Biochemist: The target is a response regulator with a CheY-like receiver domain and a winged-helix DNA-binding domain.

Target sequence: MFAENEVEIVLVEDNPNDRELALRALKKNKIANNIVVLEDGEQAIDYLYGRGEFGDRDINVNPRLVLLDLKLPKMDGLDVLKVIKSDPDKKMIPVVMLTSSKEESDVVESYRLGVNSYIVKPVDFDNFVEAIRNIGFYWLLMNESPNKKE

Starting binder: SLAEAYYRYLSLEELKDMRQMAIAFLRLFKLVGLEKDPEVWKEFMKLYDKTMKALKVVIAEKEAEEKANQ

A model of the two together, with the target as the first chain:
Amino acid sequence: MFAENEVEIVLVEDNPNDRELALRALKKNKIANNIVVLEDGEQAIDYLYGRGEFGDRDINVNPRLVLLDLKLPKMDGLDVLKVIKSDPDKKMIPVVMLTSSKEESDVVESYRLGVNSYIVKPVDFDNFVEAIRNIGFYWLLMNESPNKKE
Amino acid sequence: SLAEAYYRYLSLEELKDMRQMAIAFLRLFKLVGLEKDPEVWKEFMKLYDKTMKALKVVIAEKEAEEKANQ
Repeated sequence: MFAENEVEIVLVEDNPNDRELALRALKKNKIANNIVVLEDGEQAIDYLYGRGEFGDRDINVNPRLVLLDLKLPKMDGLDVLKVIKSDPDKKMIPVVMLTSSKEESDVVESYRLGVNSYIVKPVDFDNFVEAIRNIGFYWLLMNESPNKKE
Repeated sequence: SLAEAYYRYLSLEELKDMRQMAIAFLRLFKLVGLEKDPEVWKEFMKLYDKTMKALKVVIAEKEAEEKANQ
């Protein structure tokens, strides 16, 4: 059981080398103690919705940050992103997309799916800190009028 | 404020989750050392305080509404 003040971070990454680099980069500040590691898009959905091996999970407790690899087996990162952002109970979860290039990030951004920030792999501490800064400011600035149509 | 108007469209549970999310980002800022950058920290805390004040107002309103409907 996680303490209520702990920050749960979900990392969805199938490539073991990219996954290891991300986890190493995050160990510096004990952030790795708060990371749930998932290896494909189907597992990510199962985690978020309390399905399969995550059946005991309280689905009303959302992760505070999702690091989501774009290229995933079974259900790719774009499909997972669409599920998260289309669900009224989950669309507020900040998502950082992990991409292989700036160009790939620009393509994903062109879809206007509500990605909060991007990291071009490999993940390191500096680009993680930059993502946290961007998400923190973006999230706090989200006070748009409810009069906007969806 | 505009934030309060937006928050009134949300459920009490969603607003409480937003409050916890704001607290989590404050902790992440401190954890990664962003509080040591005075300009970043000043700007972040300005937005954080504004957000927390708006959430407090609307949460109190919705809690009062639930009590009145019991």

Structural biologist: Every structure and outcome here comes from computing and comparing predicted complexes, with nothing measured.

Biochemist: The first trial is F29W, in binder helix 2, where phenylalanine touches target I132, R133, G136 and F137. What happens?

Structural biologist: A large predicted loss. The binder has no reliable placement, perhaps because the bigger ring cannot fit among its present neighbours.

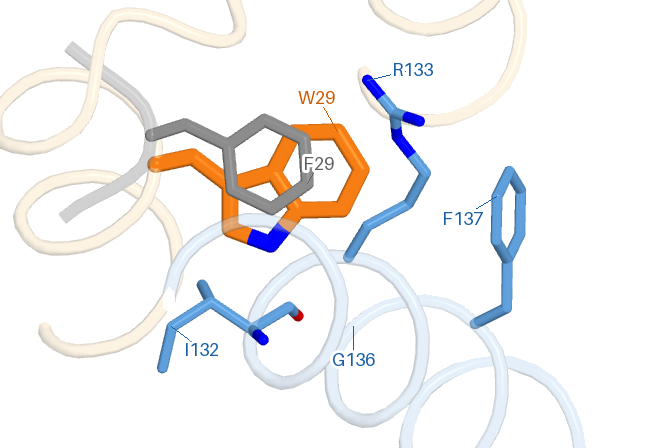
F29W is shown with the old side chain gray, the new one orange, and target I132, R133, G136 and F137 blue. Dashes in these pictures mark polar contacts in a single prediction; the text counts only contacts that most of the models share.

Biochemist: And F44L, in helix 3? That ring lies against target G136, F137 and L140.

Structural biologist: The modelled interface deteriorates sharply, leaving no convincing pose. Leucine probably cannot cover the flat surface over the glycine as a ring does.

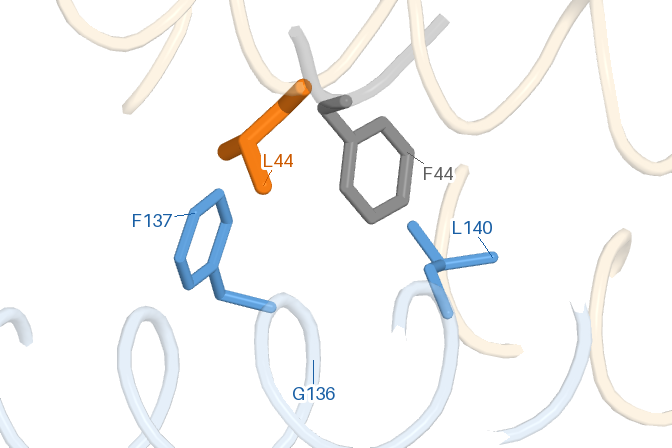
F44L is shown beside target G136, F137 and L140.

Biochemist: What about A5I, at a helix 1 alanine with no consistent target contact?

Structural biologist: It is predicted to bind worse. Isoleucine makes no lasting contact either, but packing shifts elsewhere, with binder M21 and A24 leaving target R64. The effect seems indirect.

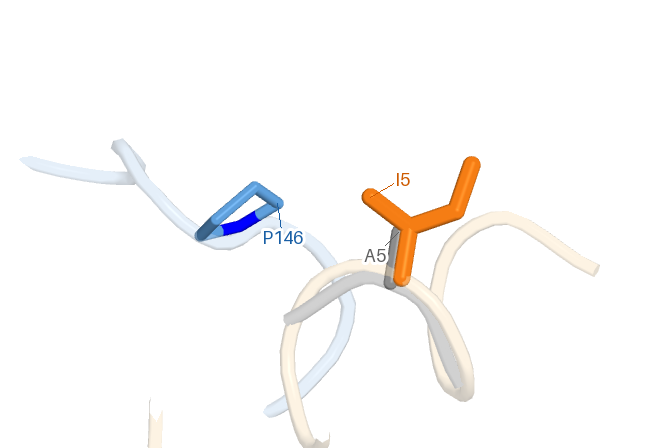
A5I appears near target P146, with the old binder laid onto the new pose.

Biochemist: M21K replaces a helix 2 methionine that touches target R64, P94 and W139. How does it fare?

Structural biologist: The predicted loss is large, and the docking becomes uncertain. Lysine would put a positive charge into a mostly nonpolar patch beside an arginine, a likely mismatch.

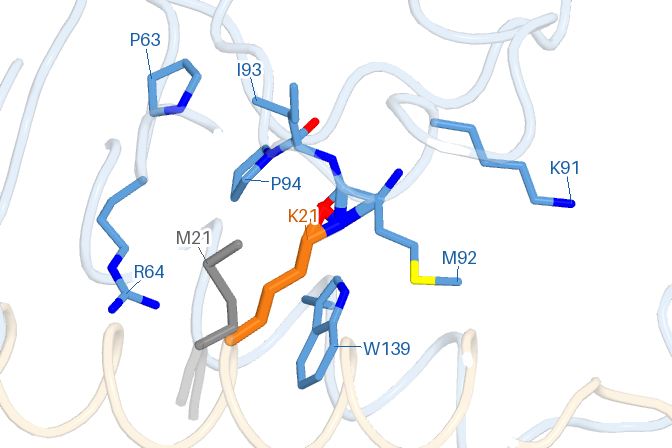
M21K is shown among target residues including R64, P94 and W139.

Biochemist: Next come L34M and E43F. The binder's loop leucine touches target V129 and R133, and its helix 3 glutamate touches target F137.

Structural biologist: The modelled interface deteriorates, with no dependable pose. Methionine may fit less snugly, or the added ring may crowd F137, but the edits cannot be separated.

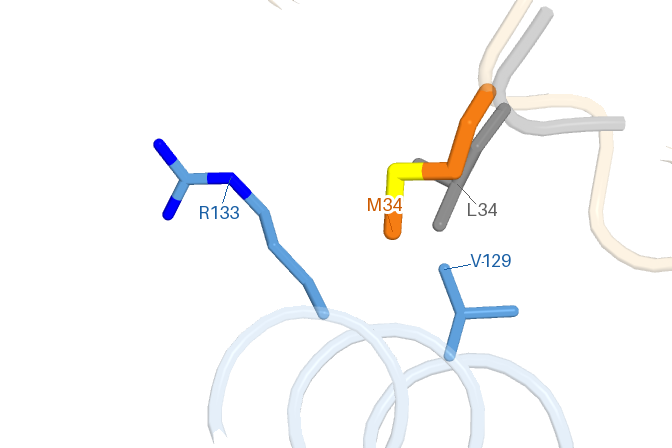
L34M is shown beside target V129 and R133.

Biochemist: What if F25I accompanies F29W? Binder F25 lies against target P94, I135, G136 and W139, a helical turn from binder F29 and its patch around target I132.

Structural biologist: That gives a predicted gain, and the pair becomes the incumbent. I25 keeps only W139, while W29 holds the old ring's contacts and hydrogen-bonds to the I132 backbone. Binder A3 also reaches target E144. Since F29W alone is a large loss, F25I makes the difference, possibly by freeing space.

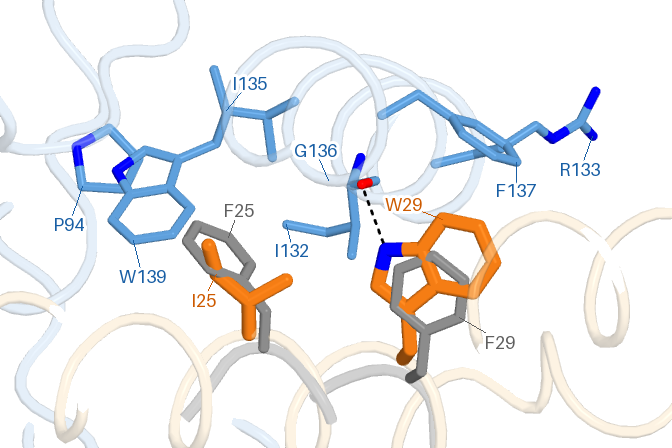
F25I and F29W are shown with target residues including P94, I132, G136 and W139.

Biochemist: How about Q20R with E43D? Binder Q20, in helix 2, grazes target R64, and binder E43 rests on target F137.

Structural biologist: This is predicted to bind worse than the incumbent. R20 finds no steady partner, D43 keeps F137, and binder A3 loses target E144. Repulsion between R20 and R64 might contribute.

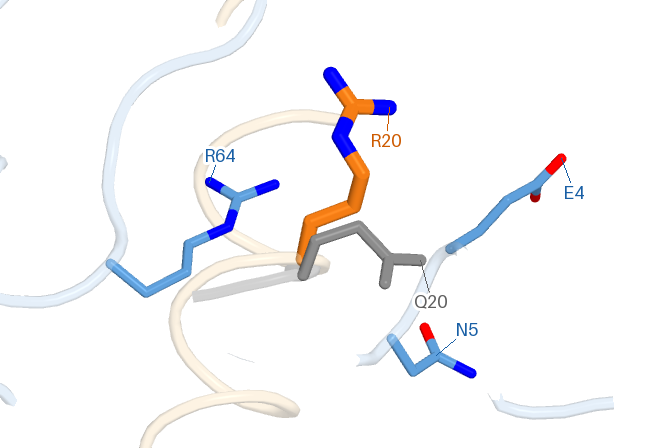
Q20R is shown near target E4, N5 and R64.

Biochemist: A24D and L28T both change helix 2. The alanine touches target R64, and the leucine target V7 and I132.

Structural biologist: They bring a large predicted loss, and the binder's position is unresolved. Aspartate could pair with arginine but may lack room, while threonine offers less hydrophobic surface. Either could be responsible.

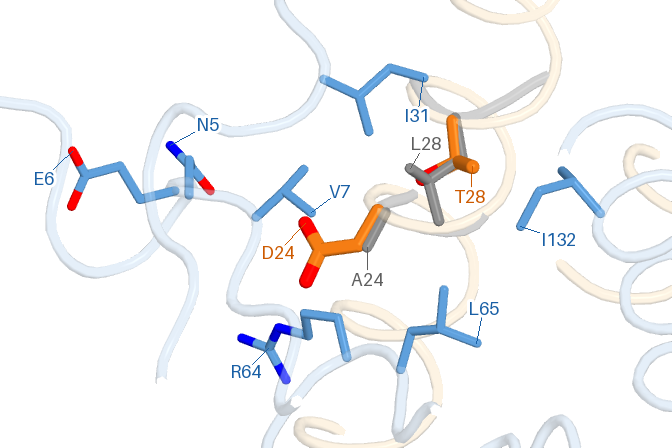
A24D and L28T are laid onto the earlier pose, near target V7, R64, L65 and I132.

Biochemist: And Y7L with K50D? Y7, in binder helix 1, hydrogen-bonds to the backbone of target N143, and K50, in helix 3, lies against target E144.

Structural biologist: The modelled interface deteriorates. Neither new residue holds a contact. Leucine lacks the bonding hydroxyl and aspartate may repel E144, so both are plausible causes.

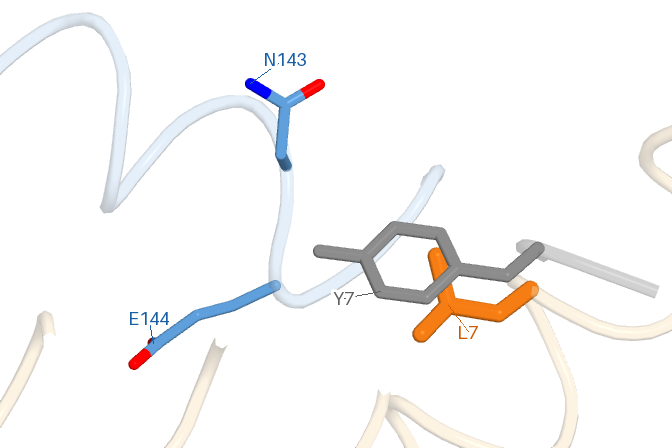
Y7L is shown beside target N143 and E144.

Biochemist: A5D returns to the binder alanine that has no steady partner. What does aspartate do?

Structural biologist: It is predicted to bind better, so A5D joins the incumbent. D5 has no steady partner either, so contacts don't explain the gain. A negative charge near the start of a helix can stabilize it, a possible benefit that isoleucine lacks.

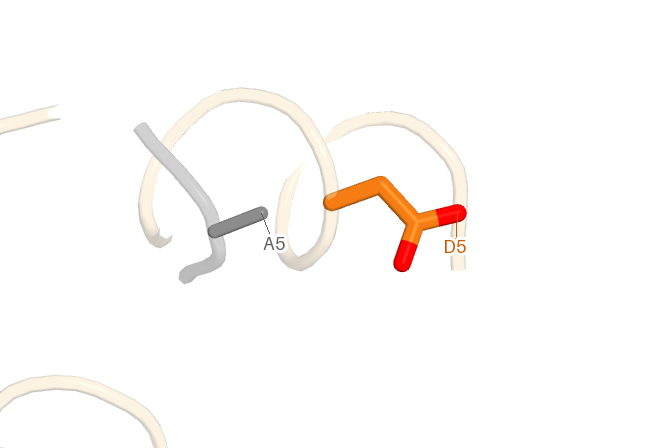
A5D is shown with no target residue close enough to draw.

Biochemist: Now D17K with L34D. Binder D17, in helix 2, has no regular contact in the incumbent, while binder L34 touches target V129, I132 and R133.

Structural biologist: Predicted binding is far worse, with no credible arrangement of the complex. A charge against valine and isoleucine is a likely cost, though the lysine may also matter.

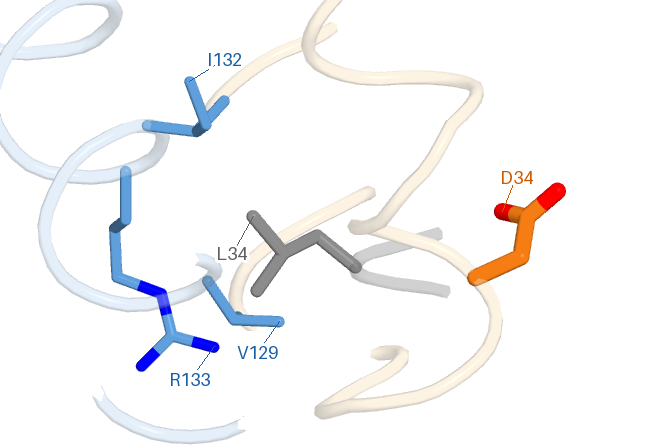
L34D is shown beside target V129, I132 and R133.

Biochemist: What about T51Q, where the helix 3 threonine touches target L140?

Structural biologist: A predicted loss. Glutamine keeps L140, hydrogen-bonds to its backbone and reaches target W139, but the pose shifts. Binder D17 gains a salt bridge to target K91, yet binder A24 and L28 lose target R64 and V7, respectively, and binder R27 nears the like charge of R64. The longer side chain apparently disturbs more than it adds.

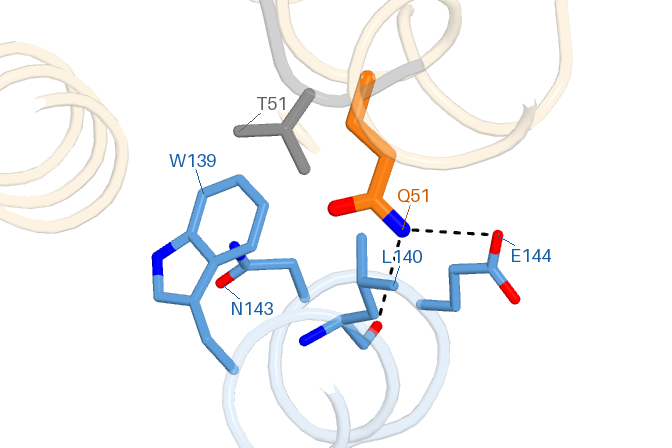
T51Q is shown with target W139, L140, N143 and E144.

Biochemist: And D17N with K50F? Binder D17 still has no steady partner, while K50 now forms a salt bridge with target E144.

Structural biologist: The modelled interface deteriorates. N17 picks up target M92, and F50 still touches E144 but cannot pair with its charge. The missing bridge is a candidate, although this trial doesn't isolate it.

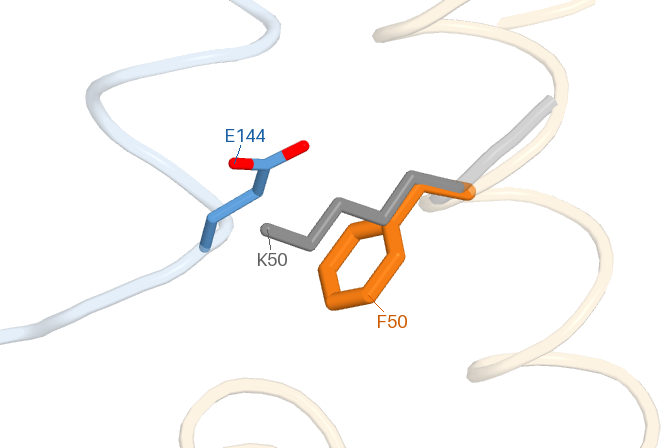
K50F is shown beside target E144.

Biochemist: How do Y6L and I25A fare? In the incumbent, Y6 of helix 1 touches target N143, and I25 touches target P94 and W139.

Structural biologist: There is a large predicted loss and no trustworthy pose. Alanine may leave a hollow against W139, though losing the tyrosine ring could contribute too.

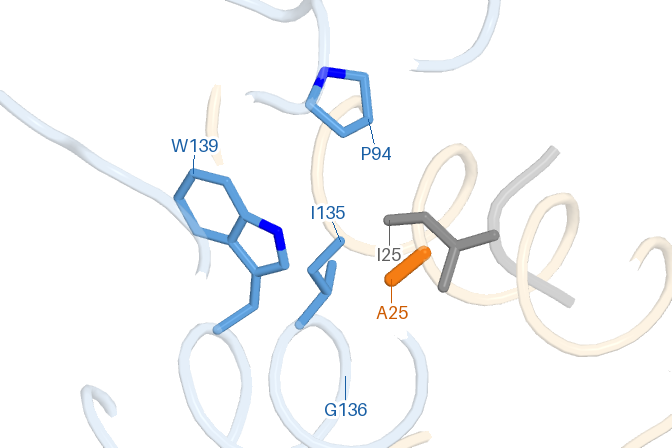
I25A is shown with target P94, I135, G136 and W139.

Biochemist: What does K50N do alone, replacing the lysine paired with target E144?

Structural biologist: It is predicted to bind worse. Asparagine only brushes E144. Together with the aspartate and phenylalanine variants, this suggests that a long, positive side chain suits the position.

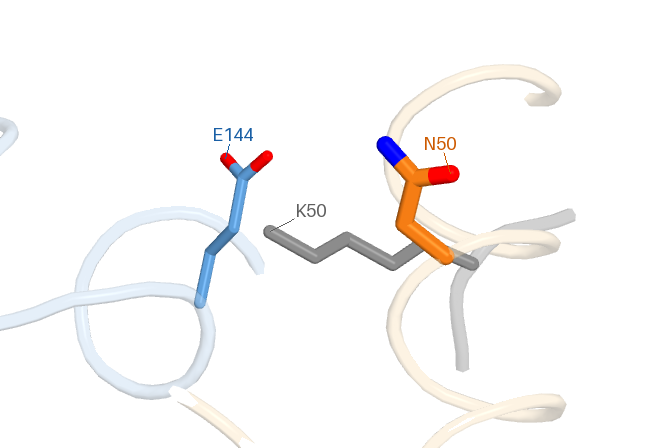
K50N is shown beside target E144.

Biochemist: Next is W29F with K53S. Binder W29 touches target I132, R133, G136 and F137 and hydrogen-bonds to the I132 backbone. K53, in helix 3, has no consistent contact.

Structural biologist: The modelled interface improves, and both edits enter the incumbent. F29 covers the same residues without the hydrogen bond, S53 has no steady contact, and binder F44 loses target G136. The bond therefore seems dispensable, but the contacts don't explain the gain, and neither edit can take sole credit.

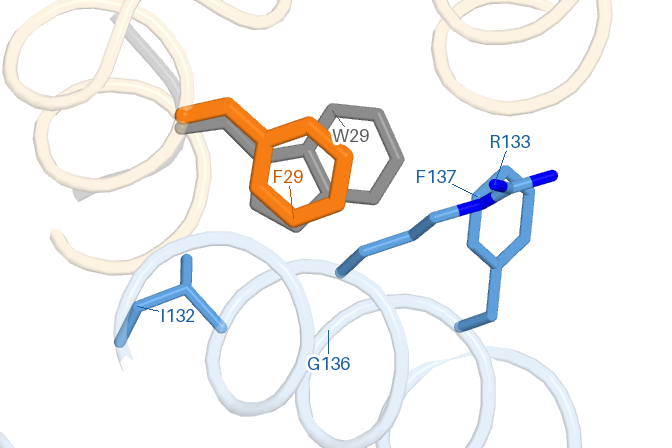
W29F is shown with target I132, R133, G136 and F137.

Biochemist: And Y6L with R27N? Binder Y6 now rests on target P146. R27, in helix 2, touches target V7 and hydrogen-bonds to the backbone of target E4.

Structural biologist: The predicted loss is large. L6 keeps P146, but N27 holds no contact, and binder A3 and L28 lose target E144 and V7, respectively. Asparagine may be too short, although Y6L appears in both this and an earlier large loss and cannot be cleared.

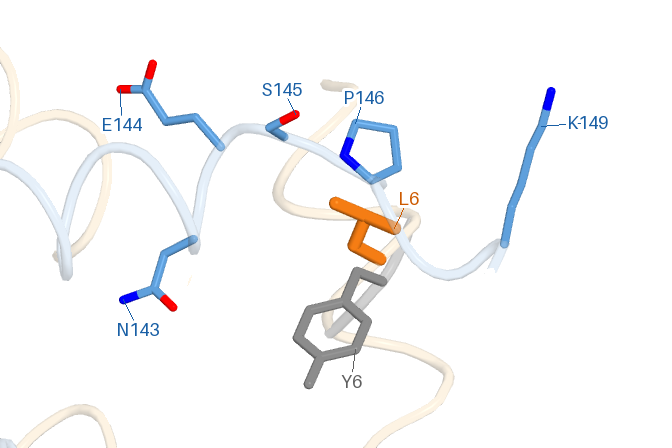
Y6L is shown near target residues including N143, E144 and P146.

Biochemist: Which design is best overall?

Structural biologist: The one carrying A5D, F25I and K53S, with position 29 back to phenylalanine. It is predicted to bind far better than the start, and its interface is modelled with confidence.

Final binder: SLAEDYYRYLSLEELKDMRQMAIAILRLFKLVGLEKDPEVWKEFMKLYDKTMSALKVVIAEKEAEEKANQ

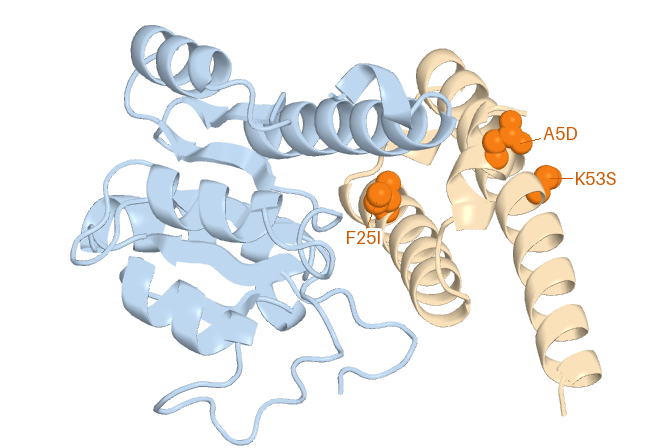
The final complex shows the target pale blue, the binder pale orange, and side chains that differ from the start as orange spheres.

Biochemist: So what does this target want from a binder?

Structural biologist: The predictions favor a fitted hydrophobic face along the target helix running through F125 to L141. Binder M21 and I25 cover target W139, with the mid-sized isoleucine preferred to phenylalanine, at least beside W29. Phenylalanines at binder 29 and 44 meet target F137, and binder L28, V32, L34, V40 and L47 extend the nonpolar surface.

At the rim, they favor long, positive side chains: binder K50 for target E144 and, less certainly, R27 for the backbone of target E4. They also favor a compact threonine at binder 51 and aspartate at binder 5, off the interface. Keeping binder Y6, Y7 and A24 looks prudent, though that evidence comes from paired edits.

They argue against lysine at binder 21, leucine at 44, and tryptophan at 29 while 25 is still phenylalanine. Paired edits also caution against alanine at 25 and polar side chains at 28 or 34. An added hydrogen bond is not favored when it displaces the surrounding packing.